# Mutating a minibinder against a YCII-related domain-containing protein

The target was a YCII-related domain-containing protein from Mycobacteriaceae.

Target sequence: MSAAPASLFLFRLIPPRPDFAQTMTDVEQQAMAQHMTYWETLLAAGRVVVYGPVADPEGVWGLGVLRAGDRAEALAIADADPSVVAGINTYEVLEILNGATG

Starting binder: SSAAALLAAMFFGGGSSNPVEQVERWADELLELMDEGEVDEDIIRVFYSFARALADNEPDRRRARRIRRRADRAYRRLRRELRRRRR

Computed backbone of the complex, before any changes:
Amino acid sequence: MSAAPASLFLFRLIPPRPDFAQTMTDVEQQAMAQHMTYWETLLAAGRVVVYGPVADPEGVWGLGVLRAGDRAEALAIADADPSVVAGINTYEVLEILNGATG
Amino acid sequence: SSAAALLAAMFFGGGSSNPVEQVERWADELLELMDEGEVDEDIIRVFYSFARALADNEPDRRRARRIRRRADRAYRRLRRELRRRRR
């Protein structure tokens, strides 16, 4: 009765300010530690193709490529990110059309 | 700066499934950046605070203690090496 993920979704985690990494409060640091655990759990469950920081000259941001049955599922995963729940980070979710993985 | 990018990578990136090893790898990367003049006491404190936050959020008590010990050890090593290089 389980279904394999049918689609791939780009998840972009957006920090609240350009110097976030250097200026994180204790509360923000705790939320980001929980965020790290959350994504490791998703990876272990086979829900993530890749996740990691992107070295953007405009500032580092977080990338995830999610396996989800539809956009509503991908959004639910994004909404549950502890850094999003804490109100620290925002995100974008976009479907990857005709994605290929190795 | 490379140090700022490393800090951001710590917070936004994938860690190892073994956080004890991850703390040591980040400390080694910071040491390399010290040779380039990019690491100061403030950056070492940010690293230490986050390494301690990982221990705080680790559900396995024995693993949490190991992360904490490695964070403390790495912090002492980084501070010692920073002083040595500032001559």

All structures and binding effects here were computed from models of the interface, and none was measured.

## L7R/D56S

When introduced into the starting binder, L7R/D56S was predicted to impair binding severely. Leu7, in binder helix 1, had rested against target Ala21, and Asp56, in helix 3, had hydrogen-bonded to target Gln30. The mutant could not be placed reliably on the target. A charge at a nonpolar contact and a shortened hydrogen-bonding side chain were both plausible causes. The starting design remained the reference.

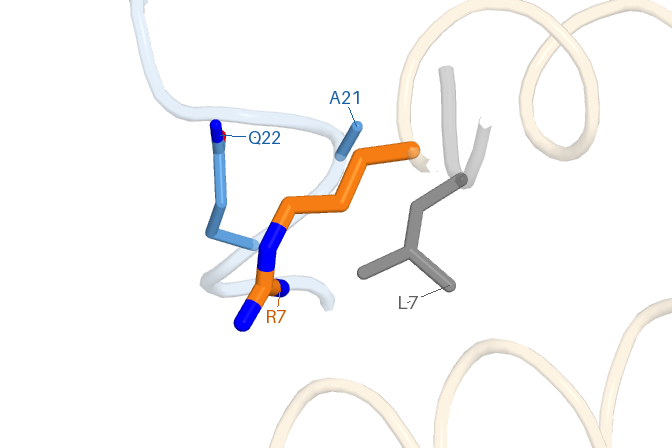
L7R near target Ala21 and Gln22, with the old side chain gray, the new one orange and target residues blue. Only one of the repeated predictions is pictured each time, with dashes for its possible hydrogen bonds; the text goes by what most predictions agree on, which may be fewer bonds.

## F12V/G14I

Introducing F12V/G14I sharply lowered the predicted affinity. Phe12, in binder helix 1, had nestled among target Leu13, Pro15, Phe20, Met32, Trp61 and Gly62, while loop residue Gly14 grazed target Met36, Tyr51, Gly52 and Pro53. No dependable binding arrangement emerged. Valine may have underfilled the ring's site, or isoleucine may have crowded the loop. Neither mutation was kept.

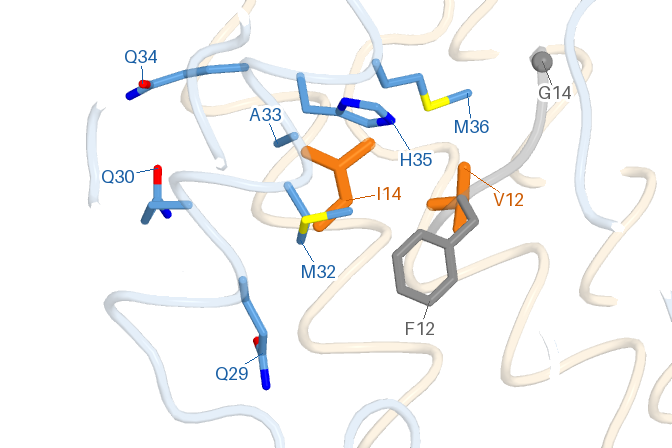
F12V/G14I laid onto the reference pose, beside target Gln29 through Met36.

## D42Q

In terms of predicted binding, D42Q was a step backward from the reference. Asp42, in binder helix 3, had made no consistent target contact, yet the mutant's placement became uncertain. The contacts did not explain the loss, and Asp42 stayed.

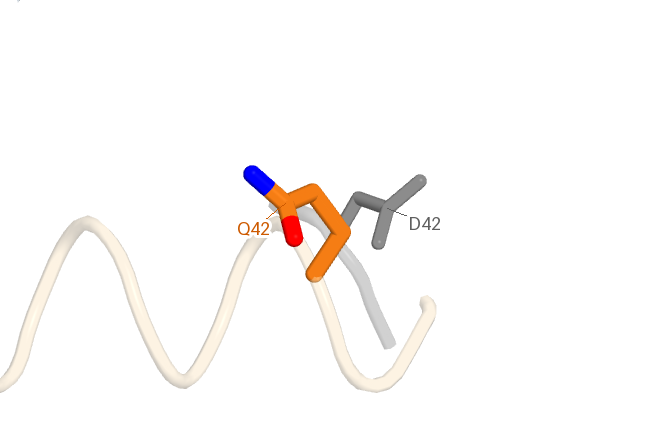
D42Q, with no target residue close enough to be drawn.

## F50N

The computed verdict on F50N was strongly detrimental. Phe50, in binder helix 3, had lain against Met32, Ala33 and Met36 of a target helix. With asparagine, the model found no trustworthy fit. A small polar amide was probably a poor substitute for an aromatic ring on this greasy surface, and Phe50 was retained.

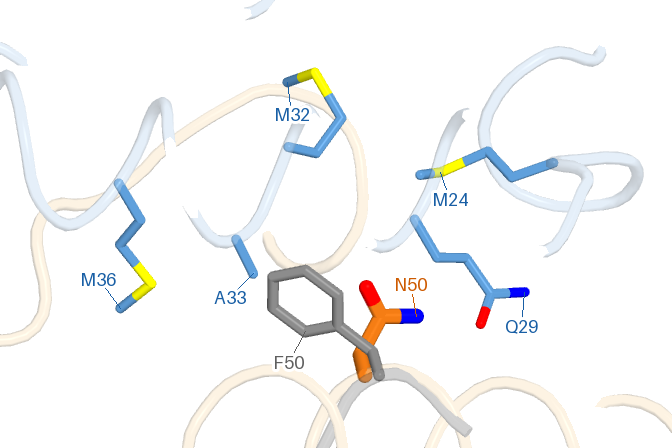
F50N laid onto the reference pose, with target Met24, Gln29, Met32, Ala33 and Met36.

## S49G

Adding S49G was expected to make binding tighter. Ser49, in binder helix 3, had only brushed target Gln29, and glycine did the same. Removing the side chain may have eased the helix's approach, though the contacts showed no clear cause. This mutant became the reference.

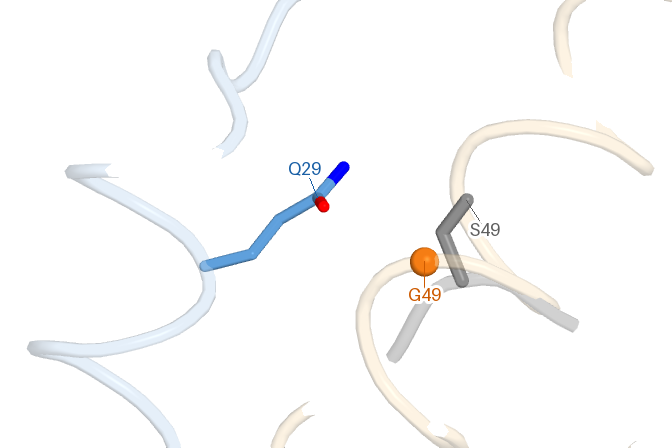
S49G beside target Gln29.

## L54K

Once in the binder, L54K impaired predicted binding. Leu54, in binder helix 3, had sat against target Ala33, whereas lysine only skimmed target Ala33 and Met36. Binder Phe12 also lost its contact with target Trp61. A flexible, charged side chain seemed to fit this nonpolar patch less snugly, and Leu54 stayed.

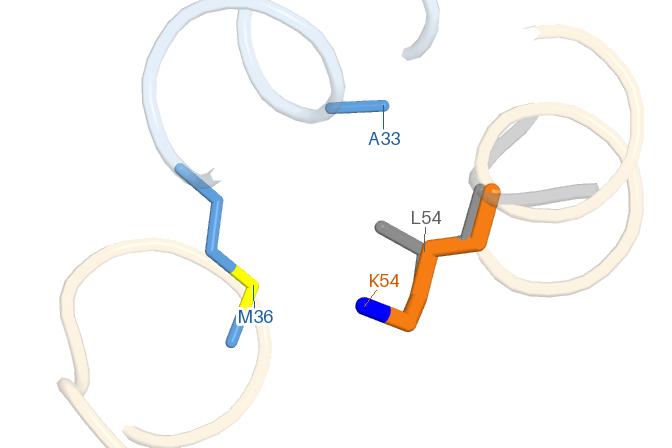
L54K near target Ala33 and Met36.

## V46Q

Introducing V46Q raised the computed affinity. Val46, in binder helix 3, had leaned on target Gln22. Glutamine kept that contact, extended along target Thr23 and Met24, and hydrogen-bonded to target Gln29 and the Met24 backbone. Its length and amide tip probably let it use polar groups that valine could not bond with. V46Q joined S49G in the reference.

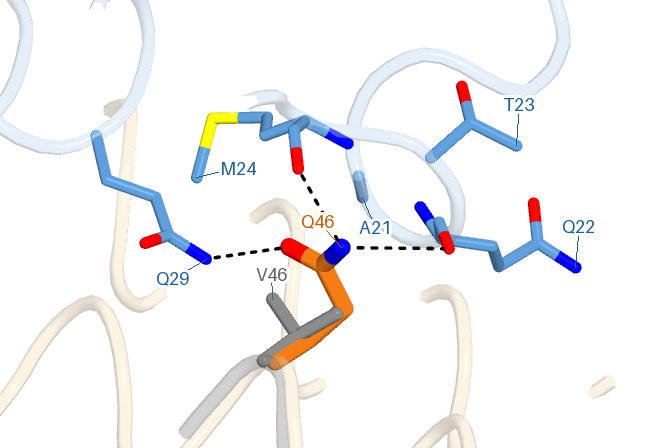
V46Q with target Ala21, Gln22, Thr23, Met24 and Gln29.

## F12S

For modelled binding, F12S was a setback relative to the reference. Binder Phe12 had engaged target Leu13, Pro15, Phe20, Met32, Pro53, Trp61 and Gly62, but serine met only Gly52 and Pro53. This single mutation supported the idea that the largely hydrophobic site needed a large nonpolar occupant. Phe12 was retained.

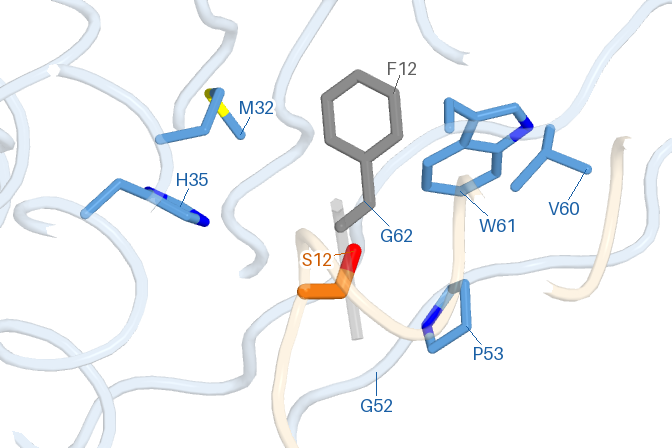
F12S with target Met32, His35, Gly52, Pro53, Val60, Trp61 and Gly62.

## M10Q

M10Q was judged highly detrimental to predicted binding. Met10, in binder helix 1, had lightly touched target Met36, while glutamine had no lasting target contact. Binder Leu7 lost target Ala21, although the backbone of binder Gln46 gained a hydrogen bond to target Gln29. The penalty was large for so faint a contact, suggesting that the polar amide unsettled the seating of helix 1. The mutation was dropped.

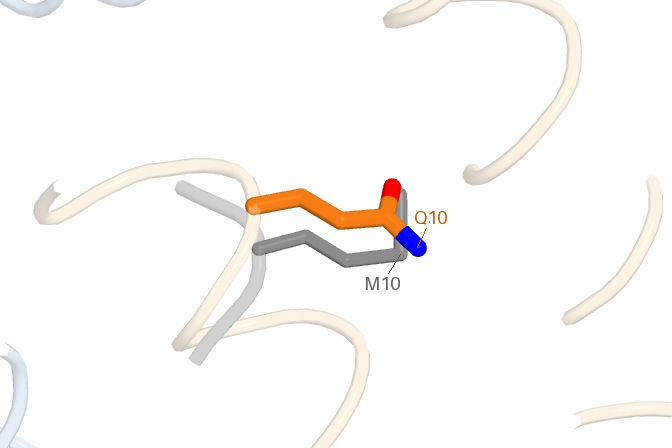
M10Q, with no target residue near enough to be shown.

## N57T

With N57T added, binding was expected to be weaker. Asn57, in binder helix 3, had hydrogen-bonded to target Gln30 and Gln34. Threonine rested against target Ala33 and Gln34 but formed neither bond, and a new contact between binder Leu7 and target Gln22 did not compensate. The asparagine amide appeared better matched to these glutamines and was kept.

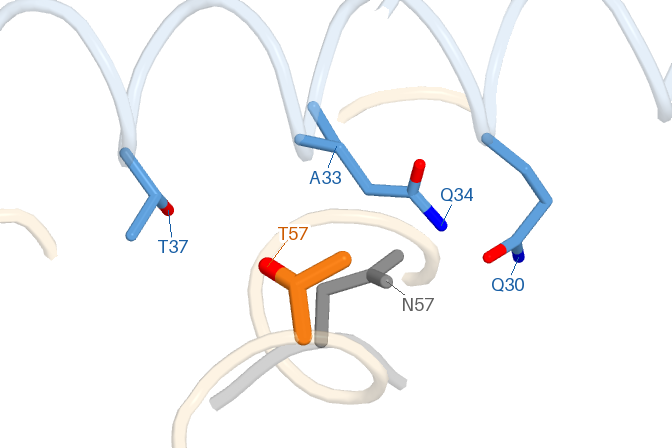
N57T with target Gln30, Ala33, Gln34 and Thr37.

## L54F

When placed in the binder, L54F was predicted to impair binding. Binder Leu54 had contacted target Ala33, and the phenylalanine ring lay against target Met36 instead. Together with the lysine result, this suggested that the site favored leucine's shape as well as its nonpolar character. The reference was unchanged.

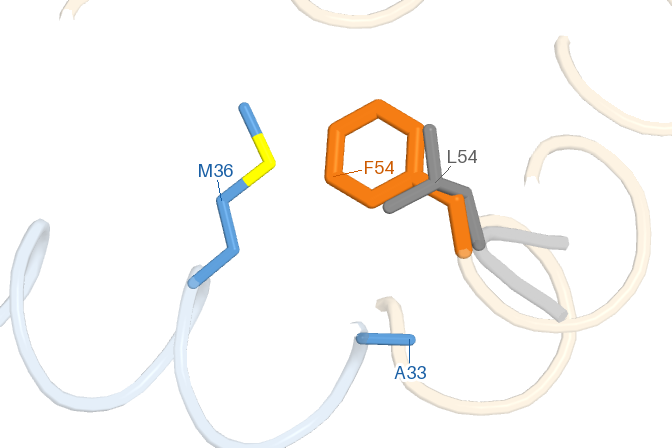
L54F beside target Ala33 and Met36.

## A5I

Introducing A5I left the predicted affinity about the same. Ala5, in binder helix 1, had only glanced off target Val60, and so did isoleucine. The extra bulk apparently found little to cover at this edge of the interface, and it was not adopted.

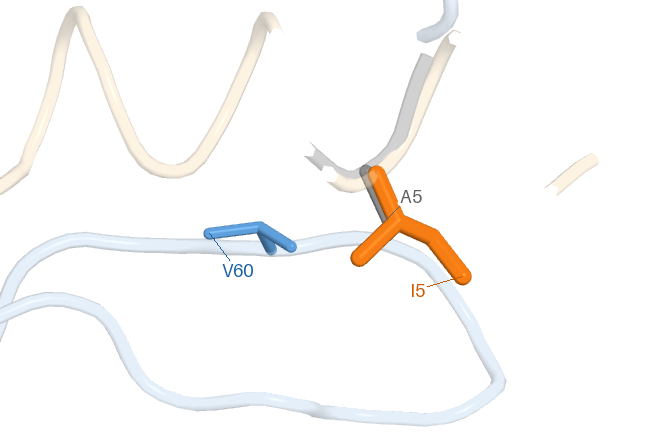
A5I near target Val60.

## M10Y

In computed binding, M10Y was neither a clear gain nor a clear loss. Tyrosine preserved the faint contact of binder Met10 with target Met36. Since tyrosine was tolerated and glutamine was not, the position seemed to need substantial nonpolar surface more than a particular shape. Met10 stayed.

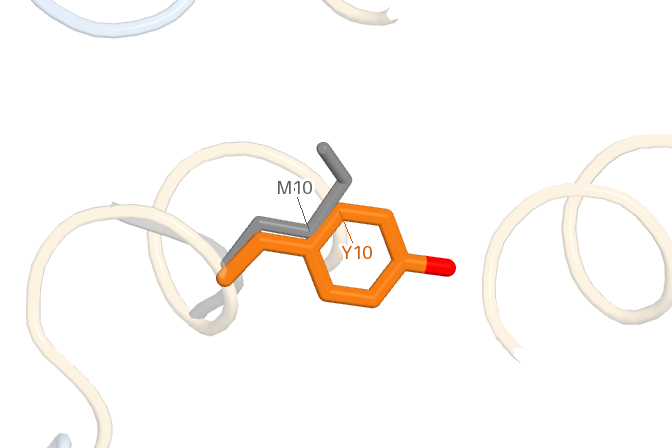
M10Y, with no target residue within drawing range.

## A5T/P19L

The predicted verdict on A5T/P19L was beneficial. Binder Thr5 skimmed target Val60 just as alanine had. Pro19, in binder helix 2, had made no regular target contact, while leucine just reached target Met36. That nonpolar touch, or release of proline's backbone constraint, may have helped, but neither mutation was tested alone. Both entered the reference.

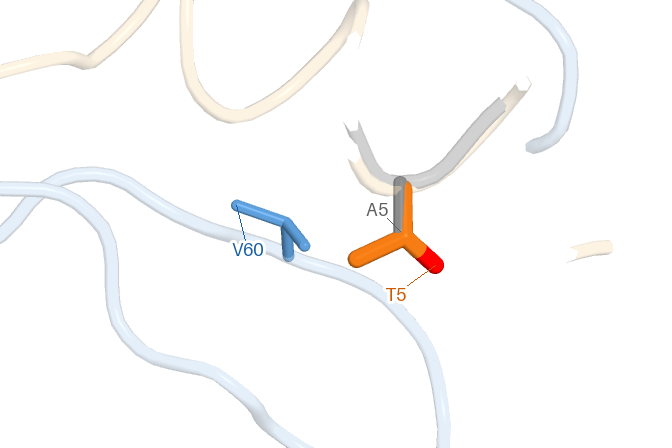
A5T beside target Val60.

## F11V/D42Q

Adding F11V/D42Q was expected to tighten binding. Phe11, in binder helix 1, had covered target Ala21 and Met24, and the smaller valine settled against target Met24 and Met32. Binder Gln42 hydrogen-bonded to the backbone of target Gln22, where aspartate had made no stable contact. Binder Phe50 also gained target Met24.

D42Q alone had been unfavorable in the starting design, so its effect may have depended on Val11 or on the mutations adopted in between. Neither member of the pair could be credited separately, and both were carried forward.

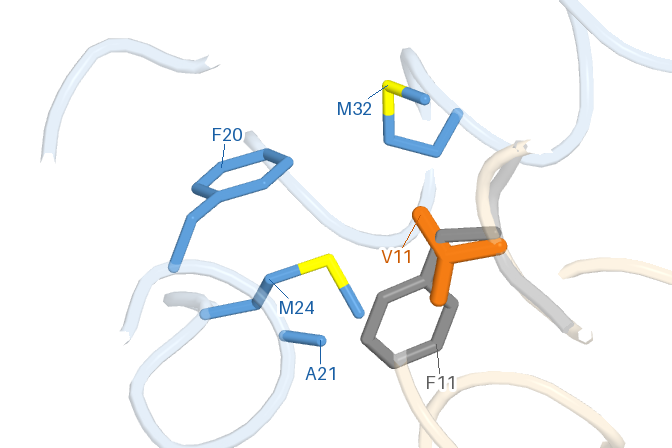
F11V with target Phe20, Ala21, Met24 and Met32.

## V20A/Q22R

When introduced into the binder, V20A/Q22R had no appreciable effect on predicted binding. Both positions lay in binder helix 2 and had no sustained target contact before or after, which fitted the neutral result. The pair was not kept.

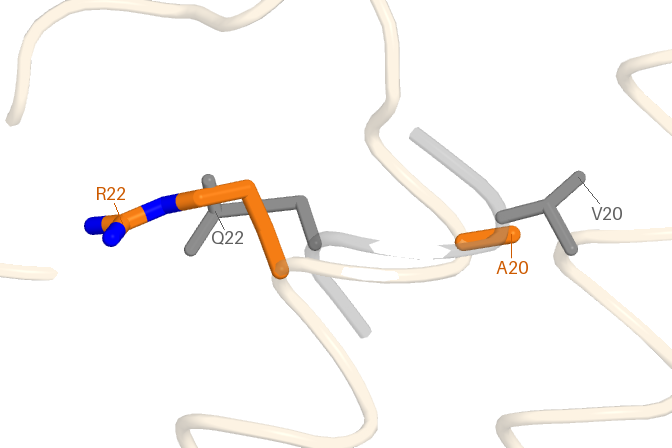
V20A/Q22R, with no target residue close enough to appear.

## The best design

The best design carried A5T/F11V/P19L/D42Q/V46Q/S49G. Its predicted binding was far better than that of the starting binder, and its interface was modelled with confidence.

Final binder: SSAATLLAAMVFGGGSSNLVEQVERWADELLELMDEGEVDEQIIRQFYGFARALADNEPDRRRARRIRRRADRAYRRLRRELRRRRR

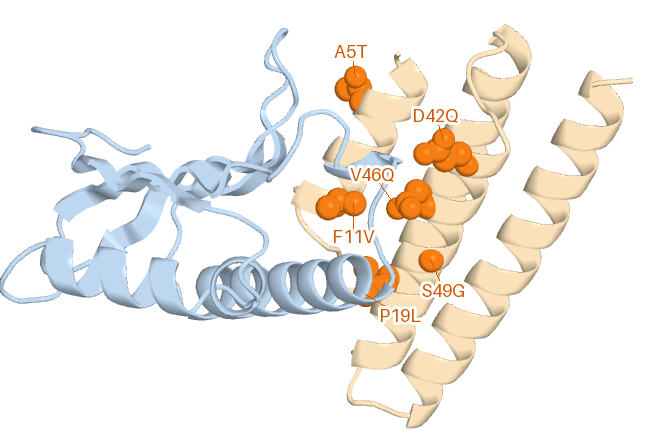
The whole final complex, with the target pale blue, the binder pale orange and side chains that differ from the start as orange spheres.

## What the target wants from a binder

The predictions favored a nonpolar center supplied by binder helices 1 and 3. Binder Phe12 filled the site around target Leu13, Pro15, Phe20, Met32, Pro53, Trp61 and Gly62, while binder Phe50 covered target Met24, Met32, Ala33 and Met36. Large aromatic side chains suited both positions. Leucine was preferred at binder position 54, against target Ala33 and Met36, and methionine or tyrosine at position 10. Binder Leu7 and Val11 added nonpolar contacts around target Ala21 and Met24, though neither position was tested alone.

Around that center, the models favored hydrogen-bonding side chains, especially amides. Binder Gln46 bonded to target Gln29 and the Met24 backbone, binder Asn57 to target Gln30 and Gln34, and binder Asp56 to target Gln30. Binder Gln42 reached the target Gln22 backbone, but was accepted only alongside Val11 in a later design. The backbone of binder Gly15 bonded to target Glu40 and Tyr51, and glycine was preferred to serine at binder position 49.

The predictions argued against small polar replacements for binder Phe12 or Phe50, glutamine at position 10, lysine or phenylalanine at 54, and threonine at 57. They also strongly disfavored the pairs L7R/D56S and F12V/G14I. Extra bulk at binder position 5 and the paired changes at 20 and 22 brought no computed gain.